# Reshaping an antibody against a Streptomyces ANTAR domain-containing protein

The starting design is an antibody Fv that sits across a mostly helical surface of an ANTAR domain-containing protein from Streptomyces. Every structure and outcome described here comes from prediction, and none has been measured.

Target sequence: MPVPLREGDRHHTTPADAAWPEIRTLAETLSAGRSRDADIMMWSAATTLSARDVQIFVAQCRAVGLEEAADQVITNAARRDTQAVLNIASALHDSEQYTDAGLLLSAAAQEE

Starting design: VH: QVQLQESGPGLVKPSETLSLTCTVSGFSLSFSVVHWVRQAPGKGLEWLGVINPLGLKHYNTPFTSRLTISVDTSKNQFSLKLSSVTAADTAVYYCARQQYSYFDHWGQGTLVTVSS VL: EIVLTQSPDFQSVTPKEKVTITCRASQSIGSDLHWYQQKPDQSPKLLIKHARTLASGIPSRFSGSGSGTDFTLTINSLEAEDAATYYCQQQEERIITFGQGTKLEIK

A model of the two together, with the target as the first chain:
Amino acid sequence: MPVPLREGDRHHTTPADAAWPEIRTLAETLSAGRSRDADIMMWSAATTLSARDVQIFVAQCRAVGLEEAADQVITNAARRDTQAVLNIASALHDSEQYTDAGLLLSAAAQEE
Amino acid sequence: QVQLQESGPGLVKPSETLSLTCTVSGFSLSFSVVHWVRQAPGKGLEWLGVINPLGLKHYNTPFTSRLTISVDTSKNQFSLKLSSVTAADTAVYYCARQQYSYFDHWGQGTLVTVSS
Amino acid sequence: EIVLTQSPDFQSVTPKEKVTITCRASQSIGSDLHWYQQKPDQSPKLLIKHARTLASGIPSRFSGSGSGTDFTLTINSLEAEDAATYYCQQQEERIITFGQGTKLEIK
């Protein structure tokens, strides 16, 4: 099932050949209405993954149509320390996920 | 205060299963991620694996057929089972809490010796 | 899987000297490279996170630098208690890898 990318997030530099099992589990969890479990996974992705892994997680969420989940992971990541936020923004930018990088930086600027 | 404590038998016979428990305090396993790492005597650090909050497991490739990691959040316990052990599995075993992509707290480690 | 290769494996050092340890990643990892210190018979301790940020309680004689594939840990005036093994570490696709370690001993 094709999932449209957001405008400006075209052409991932290192596309995954298959979605991570976490993405499939998240999709199933959301469709089952298990919002607390989904919140835990989105929080975990934002707070315990490397910048590159956050970038991949977000890209894969969008690729399978989990647009709100991708936005939530980015918003959760904005609560991390400044260096983590900058590292994630850089990874998003380098992968041409420019709208995602903008969302992260805008959300982080509001976390003061 | 964040603490992690490994426990289990110090001696395991070859071909048997090594079982360890990491008991945590000062934080909740429901919202935190803890990993198993080991170190053979005189050798470097070797990552073993993790179980994420939704029960999905990521194991270092050599251990995928022998390793089982589990969590009991109500007991604040994080557990490891390694089957079919040999002398090569003799090591100090650590549990470590992940923050971002680094480990901010480590247990003191427990030595497991595999010997007849 | 990303391989982290440290250099040197071992170094005999004199107190007060500047010591430099390197870690090379097999592909770019941005600035998500972390350093640990392990003294004999102790658990590893987080030393530097994000390539250059000192962990809480770490003396300012320690510093880190680098991005991409080449990273450096520097001890600007070695003290006796800095005799330890140093490891770099990263995460990629949820897999953790460590460098092989660099052991520092006092001459």

Antibody residues carry H: for the heavy chain or L: for the light chain, and target residues have no prefix. Numbering runs sequentially along each chain.

CDR-H1 and CDR-H2 rest on the helix from Asp37 to Thr48, and CDR-H2 also reaches Pro21 and Glu22. CDR-H3 hydrogen-bonds to the backbone of Thr47 and Thr48. The light chain covers Trp20, Ser50 to Asp53, and the helix bearing Gln83 and Asn87.

## 1. What do L:Asp32Glu and L:Gln91Asn do together?

L:Asp32, in CDR-L1, lies against Ser50 and hydrogen-bonds to Asn87 and the Ala51 backbone. L:Gln91, in CDR-L3, hydrogen-bonds with Ser50.

The pair is predicted to be harmless but no advance, so the starting design remains the current lead. The longer glutamate keeps the Asn87 bond but loses the Ala51 bond, while the shorter asparagine only grazes the target. New CDR-H3 contacts, including a bond from H:Gln99 to Arg80, may offset these losses.

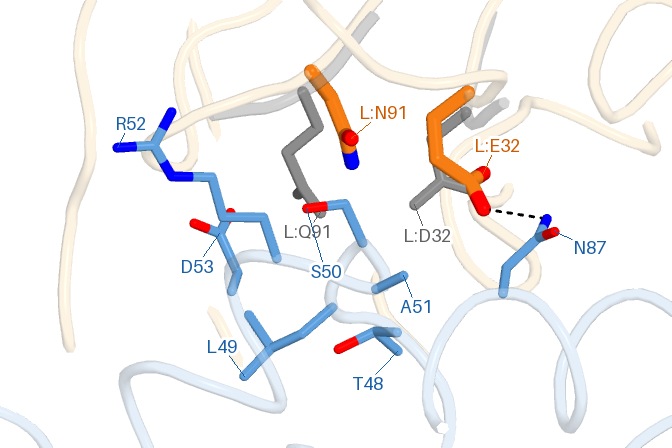
L:Asp32Glu and L:Gln91Asn near Ser50, Ala51 and Asn87, with old side chains gray, new ones orange and target residues blue. These views use one predicted model apiece and draw its polar contacts as dashes; only those that persist from model to model count as bonds in the text.

## 2. How does the design fare with L:Ser31Gly and L:Thr53Leu?

L:Ser31 in CDR-L1 only brushes Asn87, and L:Thr53 in CDR-L2 hardly reaches Gln83.

The calculation favors this design, which becomes the current lead with both replacements. The leucine settles against Gln83, while the glycine stays marginal. Added nonpolar contact is a plausible reason, though neither replacement is tested alone.

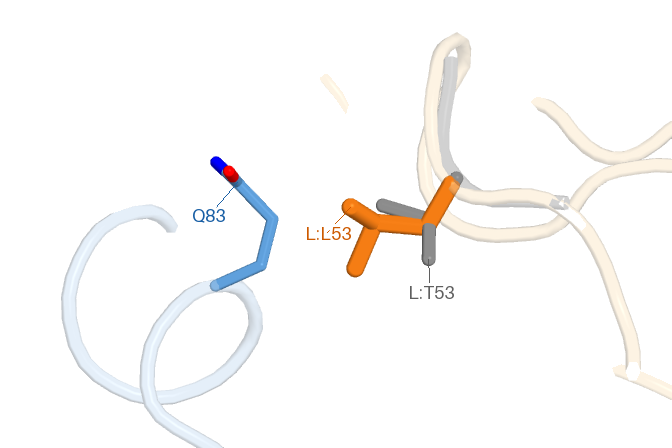
L:Thr53Leu beside Gln83.

## 3. What follows from H:Leu56Asp?

H:Leu56, in CDR-H2, rests against Pro21 and Glu22.

The replacement is predicted to be harmful and is dropped. Aspartate still touches Glu22 but leaves Pro21, and H:Asn52 loses its bond to Glu22. A short acidic side chain probably covers the proline poorly and repels the glutamate.

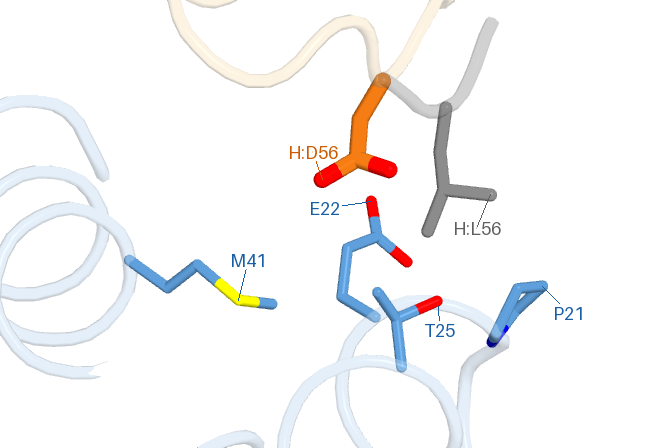
H:Leu56Asp near Pro21 and Glu22.

## 4. What happens with H:Leu54Phe and L:Arg94Asp?

In the current lead, H:Leu54 of CDR-H2 touches Glu22 and Met41. L:Arg94 of CDR-L3 lies against Trp20, forms a salt bridge with Glu22 and bonds to Asp53 through its own backbone.

This design is strongly disfavored by the calculation and is set aside. It yields no reliable pose from which to read contacts. The ring may crowd the helix, or the new acid may repel Glu22 and Asp53.

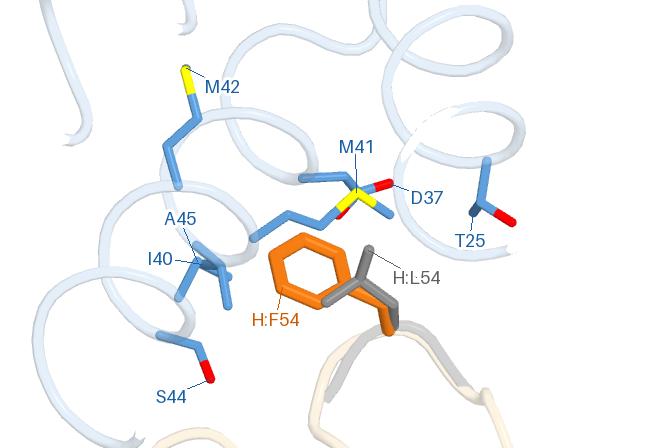
H:Leu54Phe laid onto the earlier design's pose, near Asp37, Ile40 and Met41.

## 5. What is the effect of H:Leu56Arg with L:Leu53Gly?

H:Leu56 covers Pro21 and Glu22, while L:Leu53 meets Gln83.

The pair is predicted to be harmful, so both leucines stay. Arginine gains bonds to Thr25 and the Pro21 backbone, but glycine makes no lasting contact, and the bond from H:Asn52 to Glu22 disappears. The losses may outweigh the new bonds, although the blame cannot be divided.

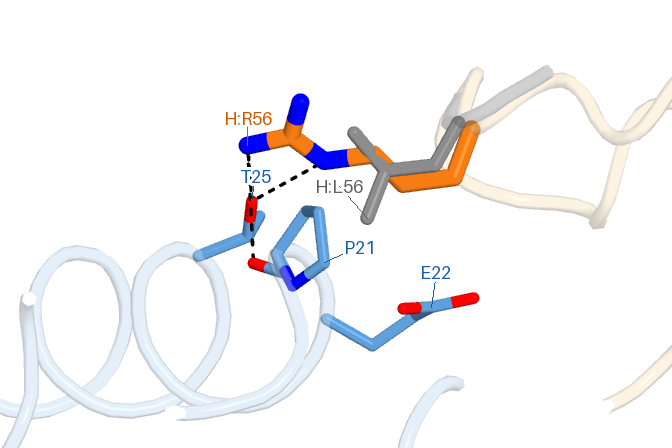
H:Leu56Arg near Pro21, Glu22 and Thr25.

## 6. How does L:Asp32Glu combine with L:Arg52Ser?

L:Asp32 engages Ser50, Ala51 and Asn87, whereas L:Arg52 in CDR-L2 just skims Gln83.

The calculation disfavors the combination, and the current lead stands. Glutamate touches Ala51 and Asn87 without hydrogen-bonding to either, and serine has no stable contact. The missing bonds are a likely cost, though serine may contribute.

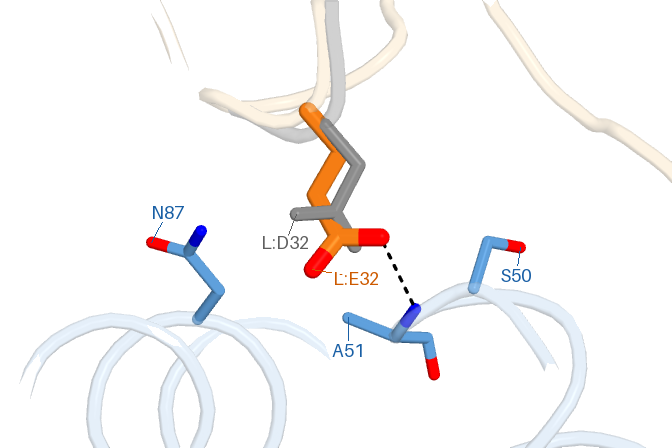
L:Asp32Glu beside Ser50, Ala51 and Asn87.

## 7. What about L:Arg52Ser with L:Gln91His?

L:Arg52 has only a glancing contact with Gln83. L:Gln91 bonds with Ser50 through both its backbone and its side chain.

These replacements are predicted to be very harmful and are not kept. The antibody cannot be placed with confidence, so contacts offer no explanation. One possibility is that a rigid ring fits poorly against the Ser50 loop.

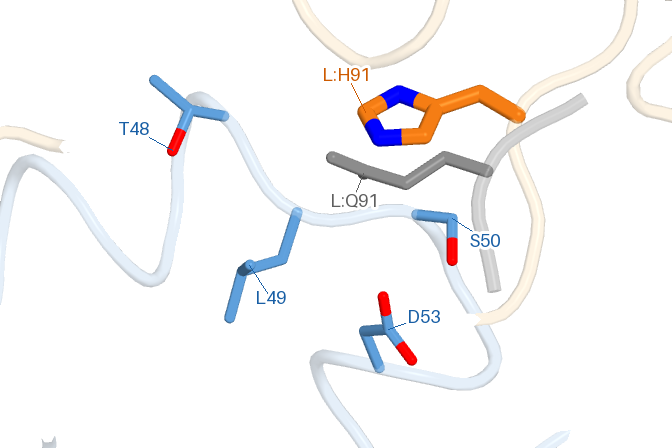
L:Gln91His laid onto the earlier design's pose, near Thr48, Ser50 and Asp53.

## 8. What does L:Asp32Ser do on its own?

The carboxylate of L:Asp32 sits by Ser50 and links the Ala51 backbone with Asn87.

Serine is disfavored by the calculation, so aspartate stays. The smaller side chain scarcely reaches these residues, and contacts gained in CDR-H3 and CDR-L3 do not compensate. Polarity alone seems insufficient without the reach to span the site.

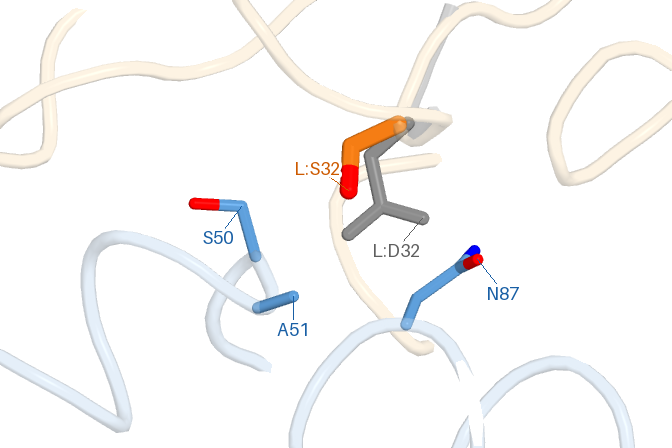
L:Asp32Ser beside Ser50, Ala51 and Asn87.

## 9. How do H:Leu56Phe and L:Arg94Lys compare with the current lead?

H:Leu56 contacts Pro21 and Glu22, and L:Arg94 contacts Trp20, Glu22 and Asp53.

Together they are predicted to be harmful, and neither is carried forward. Yet phenylalanine keeps the leucine's contacts and adds Thr25, while lysine reproduces the arginine's, salt bridge included. The contacts do not explain this result.

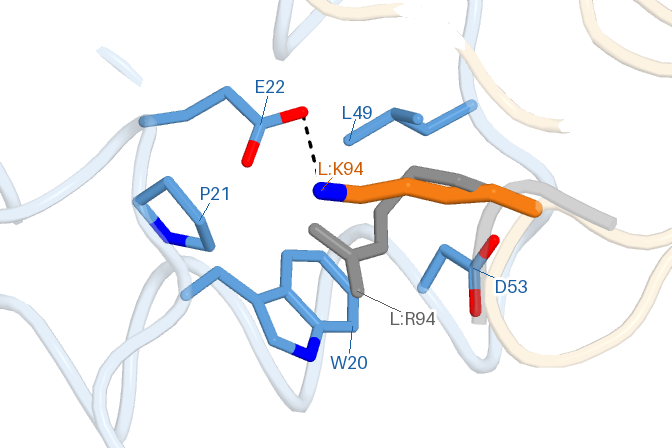
L:Arg94Lys near Trp20, Glu22 and Asp53.

## 10. What comes of pairing L:Asp32Glu with L:Arg94Asn?

L:Asp32 bonds to Ala51 and Asn87, while L:Arg94 leans on Trp20 and pairs its charge with Glu22.

The calculation strongly disfavors this design, leaving the current lead in place. Glutamate keeps the Asn87 bond but gives up the Ala51 bond and the Ser50 contact. Asparagine hydrogen-bonds to Glu22 and retains the backbone bond to Asp53, but loses Trp20 and the salt bridge. Losses at both sites may add up.

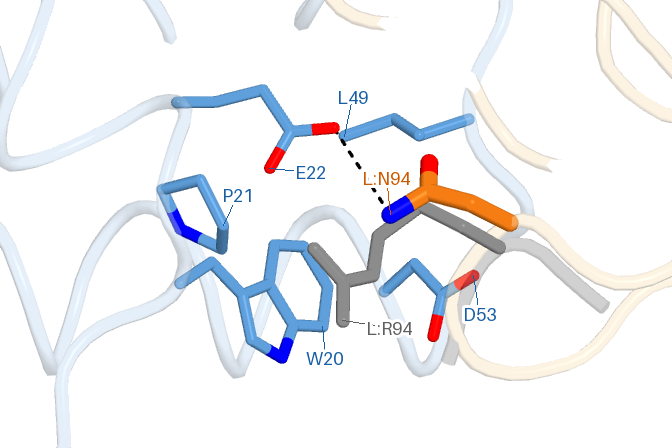
L:Arg94Asn near Trp20, Glu22 and Asp53.

## 11. What changes with H:Tyr100Met?

H:Tyr100, in CDR-H3, bonds backbone to backbone with Thr47 and rests on Arg80.

Methionine is predicted to be helpful and enters the current lead. It keeps those contacts and also nestles against Thr47 and Ala84, while both it and H:Ser101 gain backbone bonds with Thr48. A flexible side chain in place of the bulky ring probably lets the loop seat more closely.

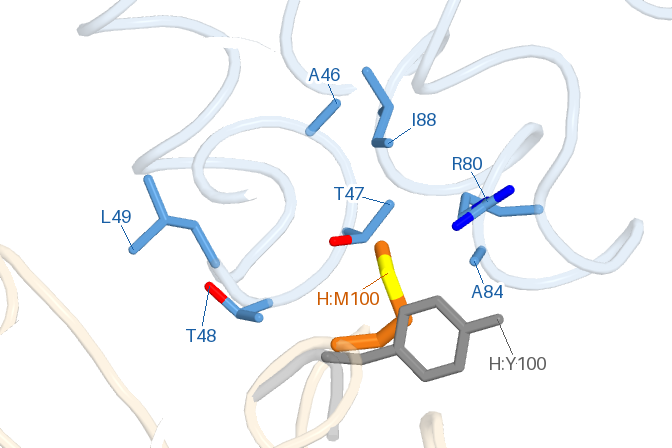
H:Tyr100Met among Thr47, Thr48, Arg80 and Ala84.

## 12. How does L:Arg94His fare alone?

L:Arg94 provides contact with Trp20, a salt bridge to Glu22 and a backbone bond to Asp53.

Histidine is predicted to be harmless, with no clear gain, so the current lead keeps arginine. The Trp20 and Asp53 contacts survive, the salt bridge goes, and L:Glu93 picks up Ile56. The salt bridge therefore appears dispensable in this setting.

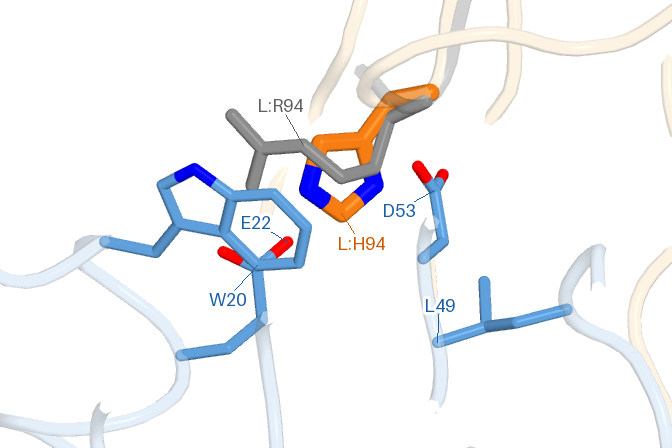
L:Arg94His near Trp20, Glu22 and Asp53.

## 13. What results from H:Leu56Lys with H:Met100Tyr?

H:Leu56 lies over Pro21 and Glu22, and H:Met100 engages Thr47, Thr48, Arg80 and Ala84.

Strongly disfavored by the calculation, the pair is discarded. No dependable pose emerges. Restoring tyrosine undoes the earlier gain, but this sequence differs from design 2 only by the lysine, which suggests that lysine is what unsettles the pose.

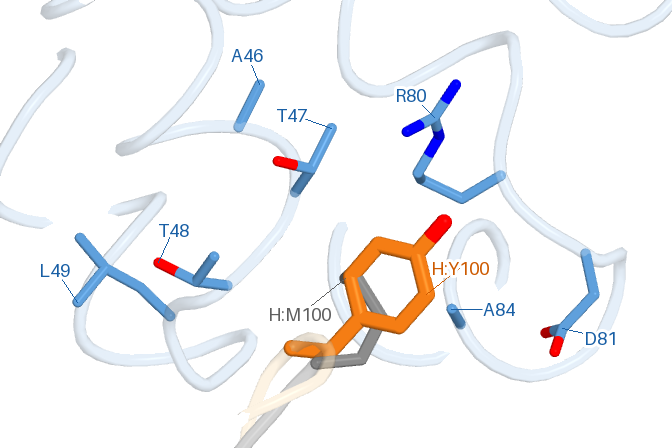
H:Met100Tyr laid onto the earlier design's pose, near Thr47, Arg80 and Ala84.

## 14. What does L:Asp32Glu do by itself?

L:Asp32 still touches Ser50 and bonds to Asn87 and the Ala51 backbone.

The replacement is predicted to be very harmful and is rejected. Glutamate holds Asn87 but loses the Ala51 bond. L:Gln91 also loses its bond to the Ser50 backbone, and H:Met100 its bond with Thr48. The extra methylene may displace neighboring loops. Design 1 suggests that the cost depends on the surroundings, which there include a shorter residue at L:91.

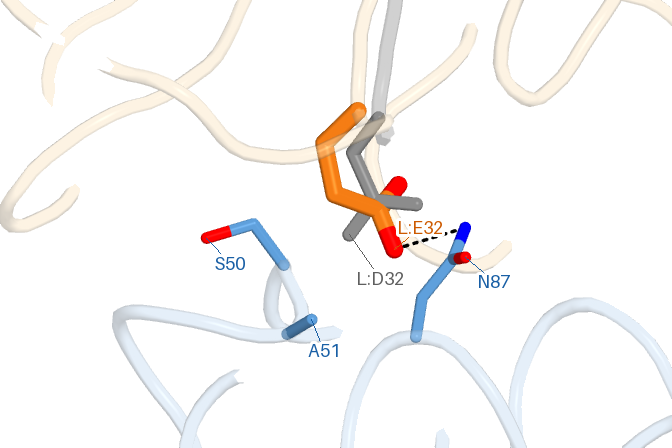
L:Asp32Glu with Ser50, Ala51 and Asn87.

## 15. Where do H:Pro53Leu and L:Arg94Asn take the design?

H:Pro53, in CDR-H2, sits against Ser44. L:Arg94 meets Trp20, Glu22 and Asp53.

The calculation strongly disfavors the pair, and the current lead is unchanged. With no trustworthy pose, the cause is uncertain. Removing proline may reshape CDR-H2, and asparagine may again forfeit Trp20, as in design 10.

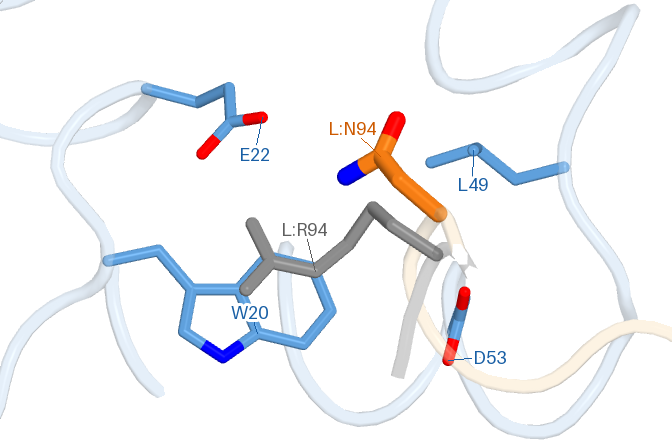
L:Arg94Asn laid onto the earlier design's pose, near Trp20, Glu22 and Asp53.

## 16. What happens when H:Asn52Lys joins H:Pro53Gln?

These positions are neighbors in CDR-H2, where H:Asn52 hydrogen-bonds to Glu22 and H:Pro53 touches Ser44.

The combination is predicted to be very harmful and is not adopted. Despite its charge, lysine does not pair with Glu22 and only brushes Ser44, Thr48 and Leu49. Glutamine touches Ile40 and bonds to Ser44, while H:Met100 loses its Thr48 bond. The longer side chains may disturb how the heavy chain sits.

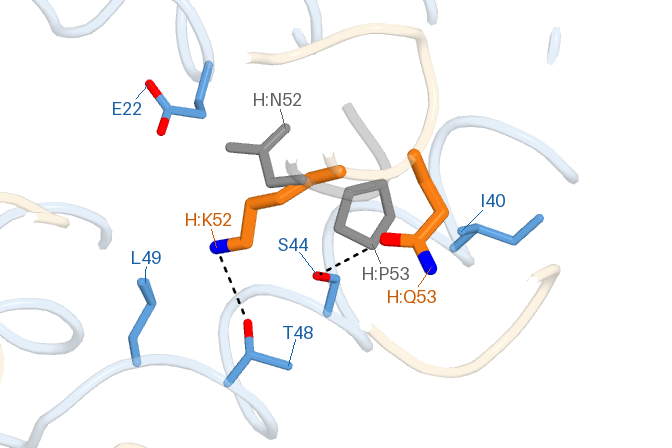
H:Asn52Lys and H:Pro53Gln near Glu22, Ile40, Ser44 and Thr48.

## 17. What is the effect of H:Asn52His with H:Met100Glu?

H:Asn52 bonds to Glu22. H:Met100 makes backbone bonds with Thr47 and Thr48 and lies against Thr47, Arg80 and Ala84.

This design is favored by the calculation and becomes the current lead. Histidine only grazes Glu22, and glutamate keeps just the Thr47 bond and the Arg80 contact. Elsewhere, H:Pro53 gains Ile40, H:Leu54 gains Asp37, and L:Gln91 adds a bond to Ser50. Better overall seating may explain the result. Glutamate could also suit the positive Arg80, but no salt bridge is seen, and neither replacement can be credited alone.

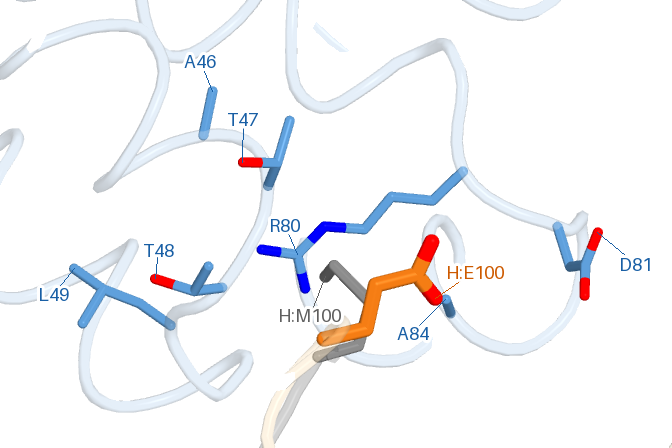
H:Met100Glu among Thr47, Thr48, Arg80 and Ala84.

## Which design comes out best?

Design 17 is the best overall and is strongly favored over the start by the calculation, with a confidently predicted interface. It carries H:Asn52His, H:Tyr100Glu, L:Ser31Gly and L:Thr53Leu.

Final design: VH: QVQLQESGPGLVKPSETLSLTCTVSGFSLSFSVVHWVRQAPGKGLEWLGVIHPLGLKHYNTPFTSRLTISVDTSKNQFSLKLSSVTAADTAVYYCARQQESYFDHWGQGTLVTVSS VL: EIVLTQSPDFQSVTPKEKVTITCRASQSIGGDLHWYQQKPDQSPKLLIKHARLLASGIPSRFSGSGSGTDFTLTINSLEAEDAATYYCQQQEERIITFGQGTKLEIK

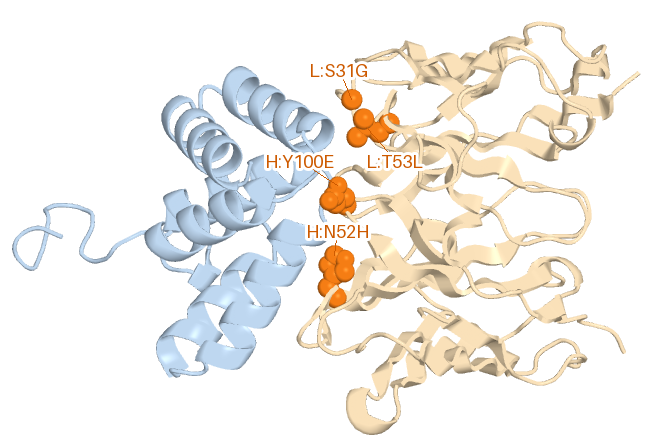
The whole final complex, with the target pale blue, the antibody pale orange and side chains that differ from the start as orange spheres.

## What does this target want from a binder?

The predictions favor a binder that hydrogen-bonds to the target backbone from Thr47 to Ala51, using H:Gln98 through H:Ser101, L:Gln91 and L:Asp32. At L:32 they prefer aspartate, since serine seems too short and glutamate usually too long. At H:100 they favor a flexible side chain over tyrosine, either methionine or glutamate accompanied by H:His52.

Around this polar center, the favored designs keep nonpolar side chains on the helices: H:Phe31, H:Val33, H:Pro53 and H:Leu54 along Asp37 to Thr48, and H:Leu56 over Pro21. L:Leu53, introduced with L:Gly31, covers Gln83. At L:94, arginine or histidine against Trp20 serves about equally well.

The predictions argue against aspartate or lysine at H:56. Less certainly, because these appear only in pairs, they also discourage arginine or phenylalanine there, phenylalanine at H:54, lysine at H:52, replacing H:Pro53, histidine at L:91, and aspartate or asparagine at L:94.